Scientist: The target is the mRNA interferase RelE/StbE from Bacillales: MKTLEDLQKIIIEKYGVELKFTEEVKKDLKAVNKGKRQSILLEILRRAKNGPLFKPDGVAESLHGSLTGFAKIKSKSLNVRIIYRPVNDVPIRMEIIAIGPRDKRKAYKLAMERLDRFFAEMDD

The starting design is an 80-residue minibinder: DNAAQVAEDLDFTPRQARALRLIARAIRAGFRRLARGRGLSRRERRDAEEEFVQEYFFKGVVLVIVDLEEAERYLRRLRR

Backbone model:
């Protein structure tokens, strides 16, 4: 996944944001065609550029319930939702948990199913 | 590689959209120069062009978002 490593390097160099993916999210990205994958990665870059933290420090708003502390990026044209946890640290982190259909119930269900593995991977 | 669609999806300014369009054109022209005379089948050429365009176009889009002047310098390098 050379394209993904390139993105991570640029985002940390330009915006001080460390972009992290679980193994399950890497599979999500491989499951879509190359053009859609590029567009998803560009949405992530745009969020990193605009500020991935919760308002007022960035542009994000927290989800609710068991996903409290997570944020979403939605794209109408791509028909996807990207769920991530912003962490206000040095560097700032964007920890992606799910990339799913724009149908919010499906994307949120996917993220909730992944919570235990996500925390195991990210909190190591 | 759909430069117009990407520019619309990401709400690019006219300057950003133009830069990306020119970058996409330059990438395709560069591939055609490199592929000239290599005897590739139509399928082999299509596959090779897709791989070539994918990497270079993504870098172009990132540069347009992050630093439009650097994107324009990248365009000039692609044309050489």
């Amino acid at each position: 996944m050379k394209t993904l490593e390139d993105l991570q390097k640029i985002i940390i160099e330009k915006y001080g944001v460390e972009l992290k993916f679980t193994e399950e999210v890497k599979k999500d990205l491989k499951a879509v065609n190359k053009g859609k994958r590029q567009s998803i990665l560009l949405e992530i870059l745009r969020r990193a550029k605009n500020g991935p933290l919760f308002k007022p420090d960035g542009v994000a708003e927290s989800l609710h319930g068991s996903l409290t502390g997570f944020a979403k990026i939605k794209s109408k044209s791509l028909n996807v939702r990207i769920i991530y946890r912003p962490v206000n640290d040095v560097p700032i982190r964007m920890e992606i948990i799910a990339i799913g259909p724009r149908d919010k119930r499906k994307a949120y269900k996917l993220a909730m199913e992944r919570l235990d593995r996500f925390f195991a991977e990210m909190d190591d | 590689d759909n430069a117009a669609q990407v520019a619309e999806d990401l709400d690019f300014t006219p300057r950003q959209a133009r830069a990306l369009r020119l970058i996409a054109r330059a990438i395709r022209a560069g591939f055609r120069r490199l592929a000239r005379g290599r005897g590739l089948s139509r399928r082999e050429r299509r596959d090779a062009e897709e791989e070539f365009v994918q990497e270079y176009f993504f870098k172009g889009v990132v540069l347009v978002i992050v630093d439009l002047e650097e994107a324009e310098r990248y365009l000039r390098r692609l044309r050489r």

How does it sit on the target?

Colleague: The predictions give it no reliable placement. All the structures and effects on binding we discuss are computed estimates, untested by experiment.

Scientist: Take Asp11Gly, in a binder loop, with Ala19Leu in helix 2. Neither original residue has contacts we can trust. Which way does binding move?

Colleague: Upward: predicted binding improves. Neither new residue holds a steady contact with the target, so the interface doesn't explain why. This becomes the reference, the best design so far, on which further mutations are made.

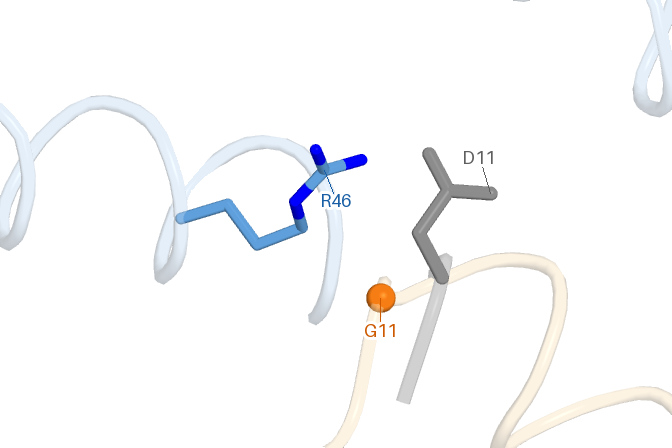
Asp11Gly near target Arg46, with the old side chain gray, the new one orange and the target blue. In every panel, a dashed line is a polar contact in that particular model; a bond that most other predictions lack is treated as absent in the text.

Scientist: Binder Val61, in helix 3, rests against target Leu42. Would Val61Ala be a gain or a loss?

Colleague: A large predicted gain, making this the reference. Alanine still meets Leu42, while binder Leu10 gains contact with target Leu42 and Glu43, and binder Gln54 forms a backbone hydrogen bond to target Gln38. The smaller side chain probably lets the helices settle closer.

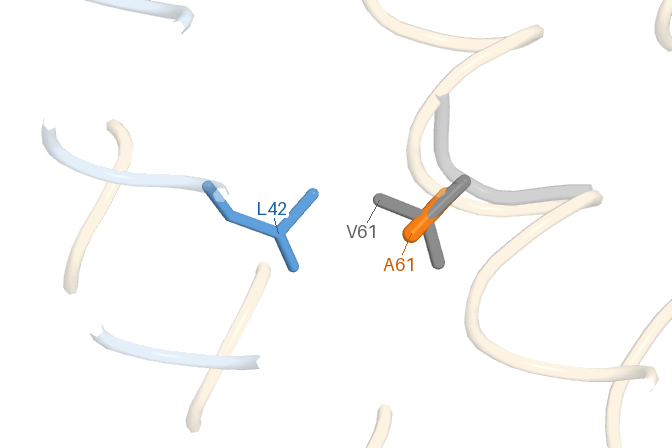
Val61Ala beside target Leu42.

Scientist: Binder Thr13 is in a loop, with no lasting target contact. Is Thr13Ser worse at binding than the reference?

Colleague: No, they're predicted to be comparable, so the reference stays. Serine doesn't engage the target either, and the lost methyl group seems unimportant.

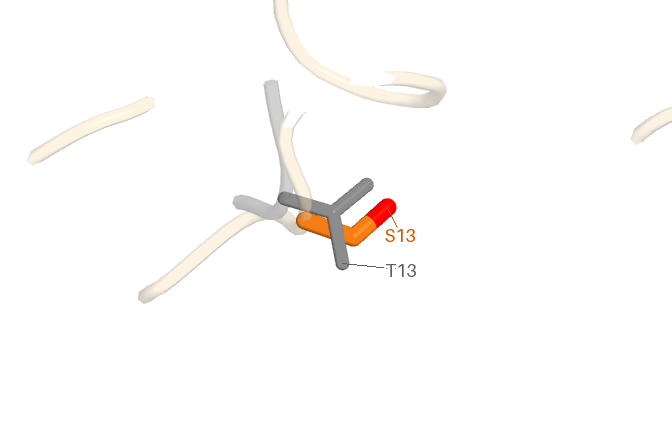
Thr13Ser, with no target residue close enough to show.

Scientist: In helix 3, Ile65 touches target Leu42 and Leu45 and makes a backbone hydrogen bond to Lys49. Its neighbor Val66 touches target Tyr15 and Leu45. Is Ile65Val with Val66Ile likely to strengthen binding?

Colleague: No, the pair probably weakens it. Position 66 adds target Ile10, but position 65 loses Leu42, and binder Leu10 loses target Arg46. Moving a methyl group along the helix may spoil the fit.

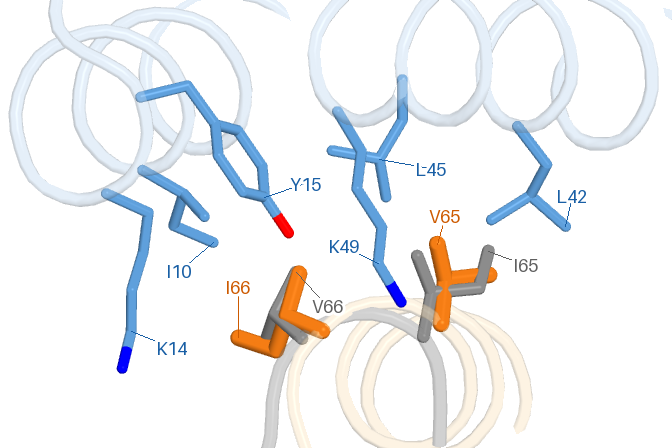
Ile65Val and Val66Ile among target Ile10, Tyr15, Leu42, Leu45 and Lys49.

Scientist: Leu10, in helix 1, lies against target Leu42, Glu43 and Arg46. Binder Gln54 touches target Lys34 and bonds to Gln38. Would you keep or drop Leu10Ile with Gln54Phe?

Colleague: Drop it; predicted binding suffers badly. Phenylalanine preserves glutamine's contacts and also leans on Gln38, but isoleucine has no stable hold on the target. Branching near the backbone may fit poorly at position 10, though either mutation could be responsible.

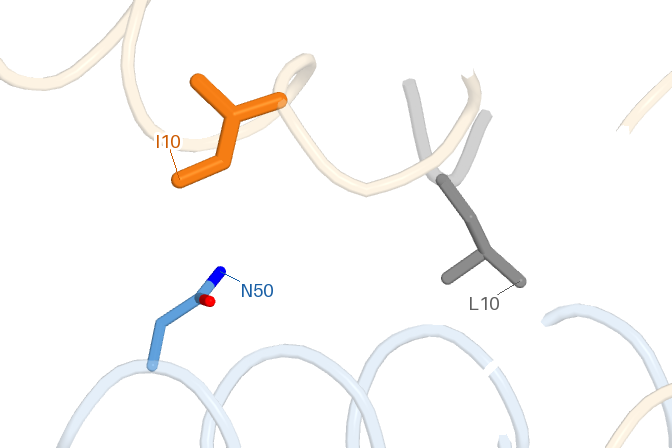
Leu10Ile near target Asn50, with the old binder laid onto the new pose.

Scientist: Gln5 in helix 1 grazes target Ser77, and Phe58 in helix 3 nestles against target Gln38, Leu41 and Leu42. Which direction does binding take with Gln5Arg and Phe58Leu?

Colleague: Downward, in the prediction. Arginine bonds to the backbone of target Gly35, but leucine trades the ring's partners for target Thr3, and the backbone bonds from binder Gln54 and Ile65 disappear. The ring may help seat the whole helix.

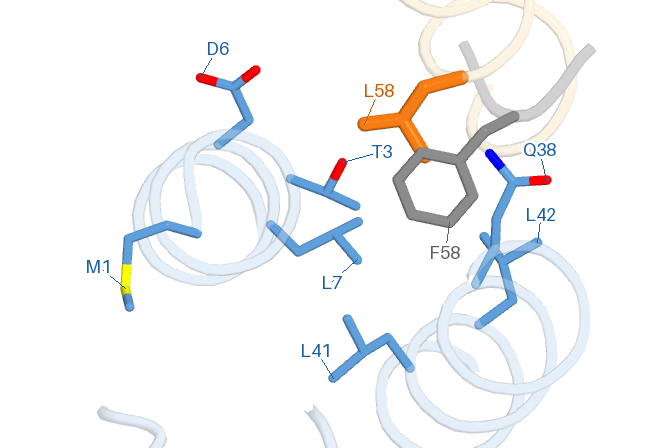
Phe58Leu with target Thr3, Gln38, Leu41 and Leu42.

Scientist: Asp9 in helix 1 hydrogen-bonds to target Ser77. In helix 3, Glu55 brushes target Met1 and Lys34, and Val62 touches target Leu45. Are Asp9Val, Glu55Arg and Val62Leu together a gain or a loss?

Colleague: A predicted loss. Leucine reaches further, adding target Asp6, Leu7, Ile10 and Leu42, while arginine finds no steady partner. Valine at 9 exchanges the hydrogen bond for contact with target Leu78, and binder Gln54 loses its bond to Gln38. Extra packing may not repay those polar losses.

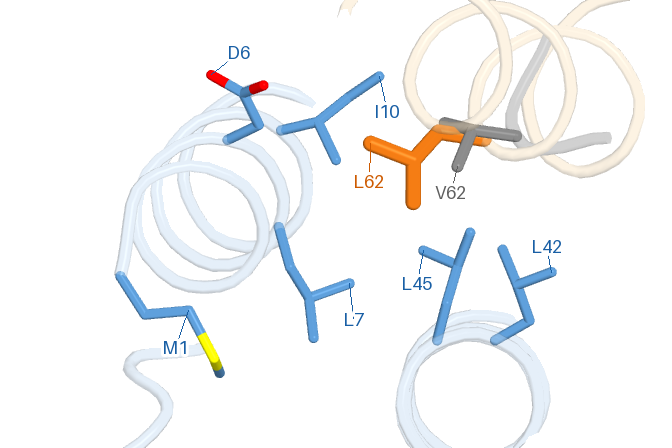
Val62Leu among target Asp6, Leu7, Ile10, Leu42 and Leu45.

Scientist: Binder Phe58 and Ala61 share target Leu42, and binder Val66 meets target Tyr15 and Leu45. Is a design with Phe58His, Ala61Trp and Val66Tyr worse than the reference?

Colleague: Yes, it's predicted to be far worse, with no dependable placement. I suspect crowding, since even valine fares worse than alanine at 61, but the three effects can't be separated.

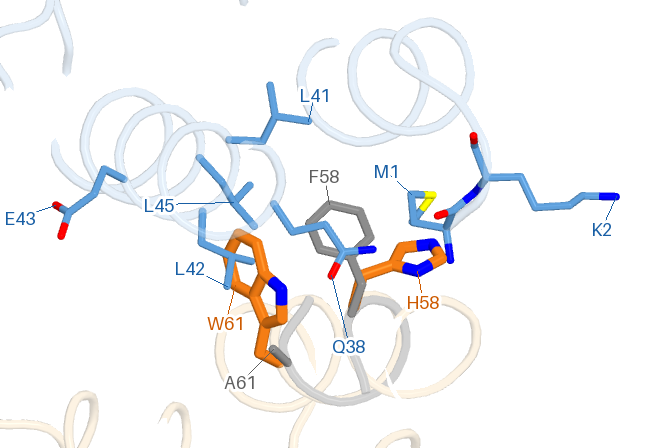
Phe58His and Ala61Trp laid onto the earlier pose, near target Gln38, Leu41, Leu42 and Leu45.

Scientist: Binder Asp9 bonds to target Ser77, while Glu69 in helix 4 has no regular partner. Is Asp9Ser with Glu69Asp likely to strengthen binding?

Colleague: Yes, that's the prediction, and it becomes the reference. Serine hydrogen-bonds to both target Ser77 and Glu43, while position 69 remains uninvolved. Replacing a negative charge near Glu43 with a hydroxyl plausibly helps, although that mutation isn't tested alone.

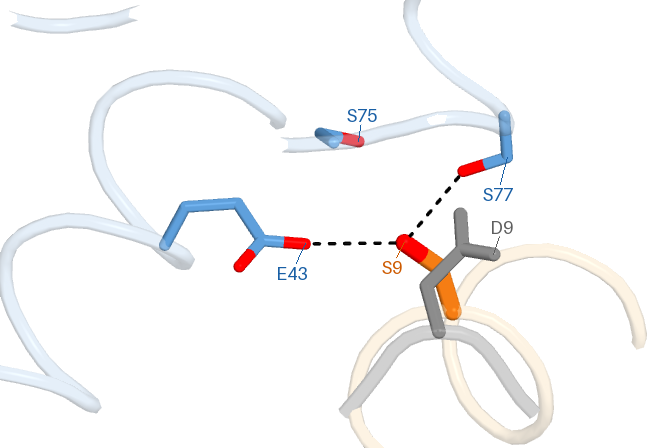
Asp9Ser with target Glu43, Ser75 and Ser77.

Scientist: In helix 3, Gln54 contacts target Lys34 and Gln38, whereas Lys59 and Gly60 make no consistent contact. Keep or drop Gln54Ala, Lys59Arg and Gly60Ala?

Colleague: Drop them; modeled binding suffers. Alanine at 54 only skims Gln38, and the other two still lack partners. Binder Ser9 also exchanges its two hydrogen bonds for a backbone bond to Ser77. Losing glutamine's reach may loosen this edge.

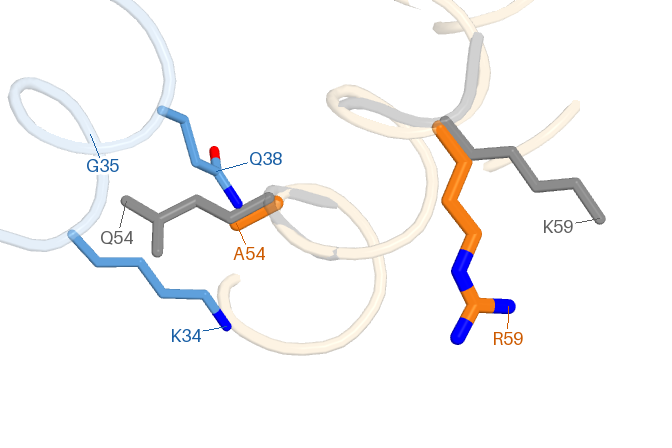
Gln54Ala and Lys59Arg with target Lys34, Gly35 and Gln38.

Scientist: Binder Gln5 now has no steady contact, and Gly11 just brushes target Arg46. Which way do Gln5Leu and Gly11Glu move binding?

Colleague: Downward: predicted binding deteriorates. Leucine finds no partner, and glutamate forms no salt bridge with Arg46. Binder Leu10 loses that arginine, and binder Ser9 loses its side-chain bonds. Perhaps the loop needs glycine's flexibility to position them.

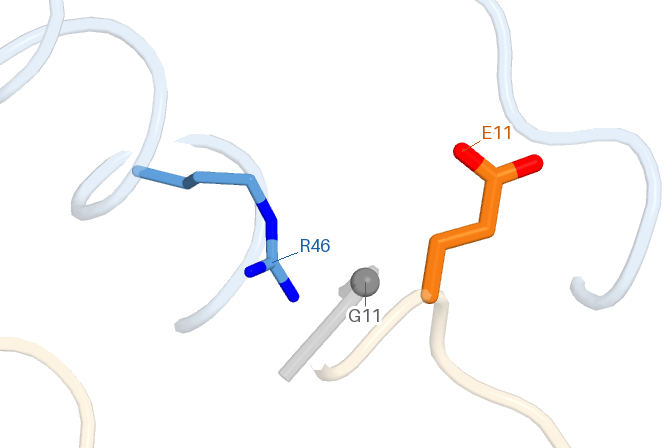
Gly11Glu near target Arg46.

Scientist: Binder Phe58 now touches target Thr3, Gln38, Leu41 and Leu42, and binder Val62 touches target Ile10 and Leu45. Would Phe58Met with Val62Phe be a gain or a loss?

Colleague: A computed loss. Methionine gives up Leu41, while the new ring adds target Thr3, Asp6, Leu7, Leu41 and Leu42. Binder Ser9 again loses its side-chain bonds, so bulk here may shift helix 1 at the target surface.

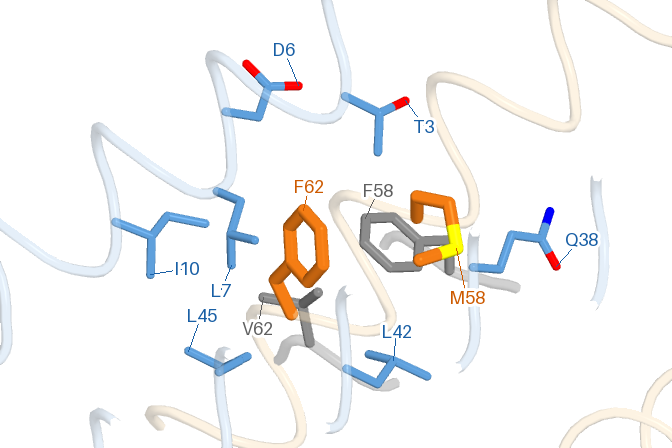
Val62Phe and Phe58Met among target Thr3, Leu7, Ile10, Gln38, Leu42 and Leu45.

Scientist: Binder Phe58 has those same partners, and Asp67, in a binder loop, forms a salt bridge with target Lys14. Is Phe58Leu with Asp67Ile worse than the reference?

Colleague: Yes, far worse by prediction, and the binder has no convincing pose. Removing both the ring and the charge pair may cost it two anchors.

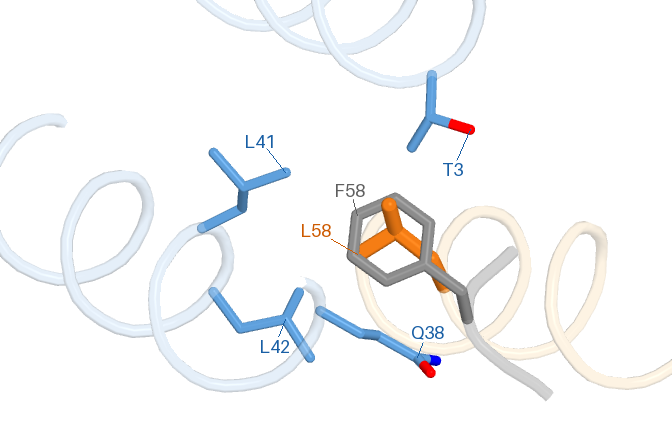
Phe58Leu with target Thr3, Gln38, Leu41 and Leu42.

Scientist: Binder Leu10 touches target Leu42, Glu43 and Arg46, with a backbone bond to the last. Asn2 in helix 1 and Val64 in helix 3 lack stable contacts. Are Asn2Arg, Leu10Asn and Val64Ile likely to strengthen binding?

Colleague: Yes, they're expected to, and this becomes the reference. Asparagine at 10 keeps Leu42 and the backbone bond, and adds hydrogen bonds to target Ser39 and Glu43. Arginine grazes target Gln38, isoleucine stays unengaged, and binder Glu70 gains a salt bridge with target Lys14. An amide seems to suit this polar rim, though the credit may be shared.

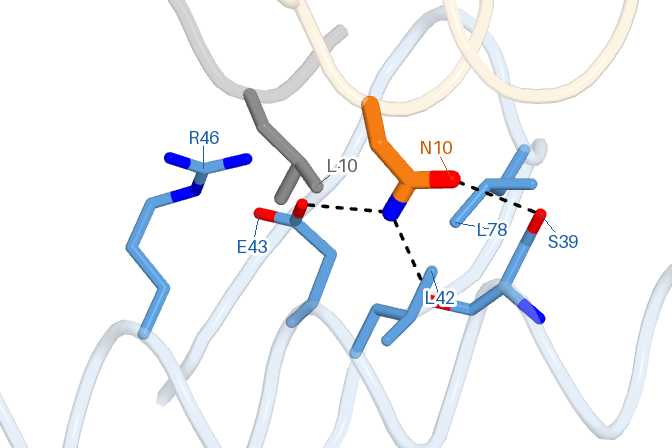
Leu10Asn among target Ser39, Leu42, Glu43 and Arg46.

Scientist: In helix 3, Gln54 now hydrogen-bonds to target Lys34, Phe57 skims target Gln38, and Ala61 meets target Leu42. Keep or drop Gln54Glu, Phe57Tyr and Ala61Thr?

Colleague: Drop them; predicted binding falls sharply. Glutamate loses the Lys34 bond despite its complementary charge, and tyrosine makes no lasting contact. Threonine still meets Leu42, but binder Asn10 loses its bonds to target Ser39. A branched residue at 61 may wedge the surfaces apart, as valine seems to.

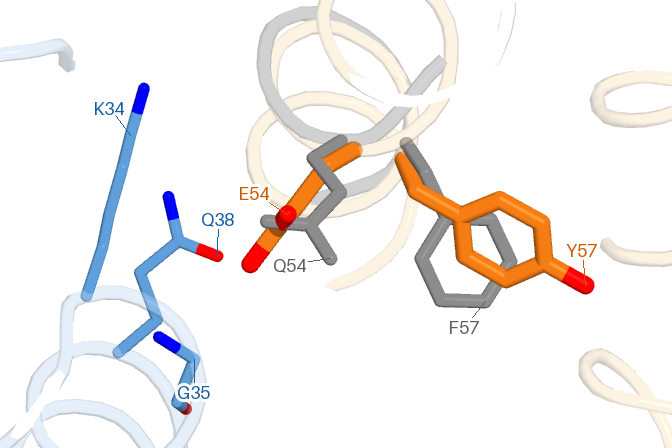
Gln54Glu and Phe57Tyr near target Lys34, Gly35 and Gln38, with the old binder laid onto the new pose.

Scientist: Binder Asn10 bonds to target Ser39, Glu43 and Arg46, and binder Ile65 contacts target Leu42, Leu45 and Lys49. Where does binding go with Asn10Tyr and Ile65Trp?

Colleague: Steeply downward in the prediction, leaving no trustworthy pose to inspect. One or both rings may be too large for the space around Leu42.

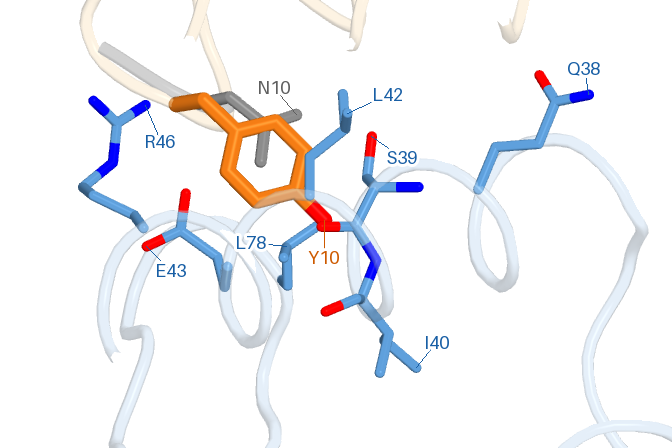
Asn10Tyr laid onto the earlier pose, near target Ser39, Leu42, Glu43 and Arg46.

Scientist: Which design comes out best overall?

Colleague: The one carrying Asn2Arg, Asp9Ser, Leu10Asn, Asp11Gly, Ala19Leu, Val61Ala, Val64Ile and Glu69Asp: DRAAQVAESNGFTPRQARLLRLIARAIRAGFRRLARGRGLSRRERRDAEEEFVQEYFFKGAVLIIVDLDEAERYLRRLRR

It has a confidently modeled interface and is predicted to bind far better than the start.

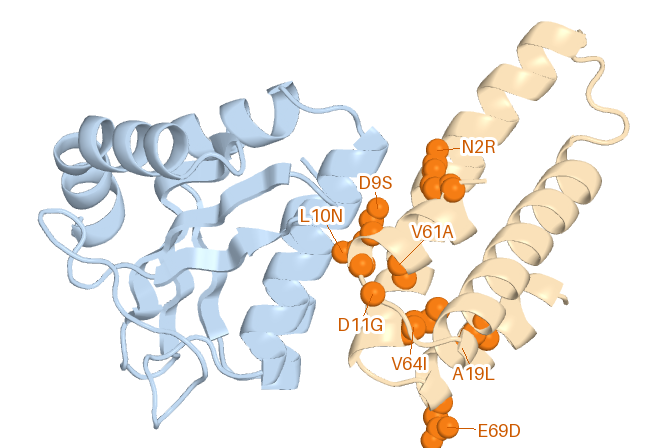
The final complex, with the target pale blue, the binder pale orange and the mutated side chains as orange spheres.

Scientist: So what does this target want from a binder?

Colleague: The predictions favor a closely fitted hydrophobic helix face over target Leu41, Leu42 and Leu45: aromatic Phe58, small Ala61, and medium aliphatic Val62, Ile65 and Val66. Of these, only alanine at 61 is supported by a mutation made alone.

Around that face, they favor small polar residues, with binder Ser9 by target Ser77 and binder Asn10 bonding to target Ser39 and Glu43, followed by glycine at 11. Binder Gln54 pairs with target Lys34, and acidic side chains at 67 and 70 suit the area near target Lys14.

They disfavor branching or bulk at 61, large rings at 10 or 65, and losing the phenyl ring at 58. Enlarging position 62 adds contacts, yet both designs that do so are predicted to bind worse, so extra packing is best avoided when it comes at the expense of the surrounding hydrogen bonds.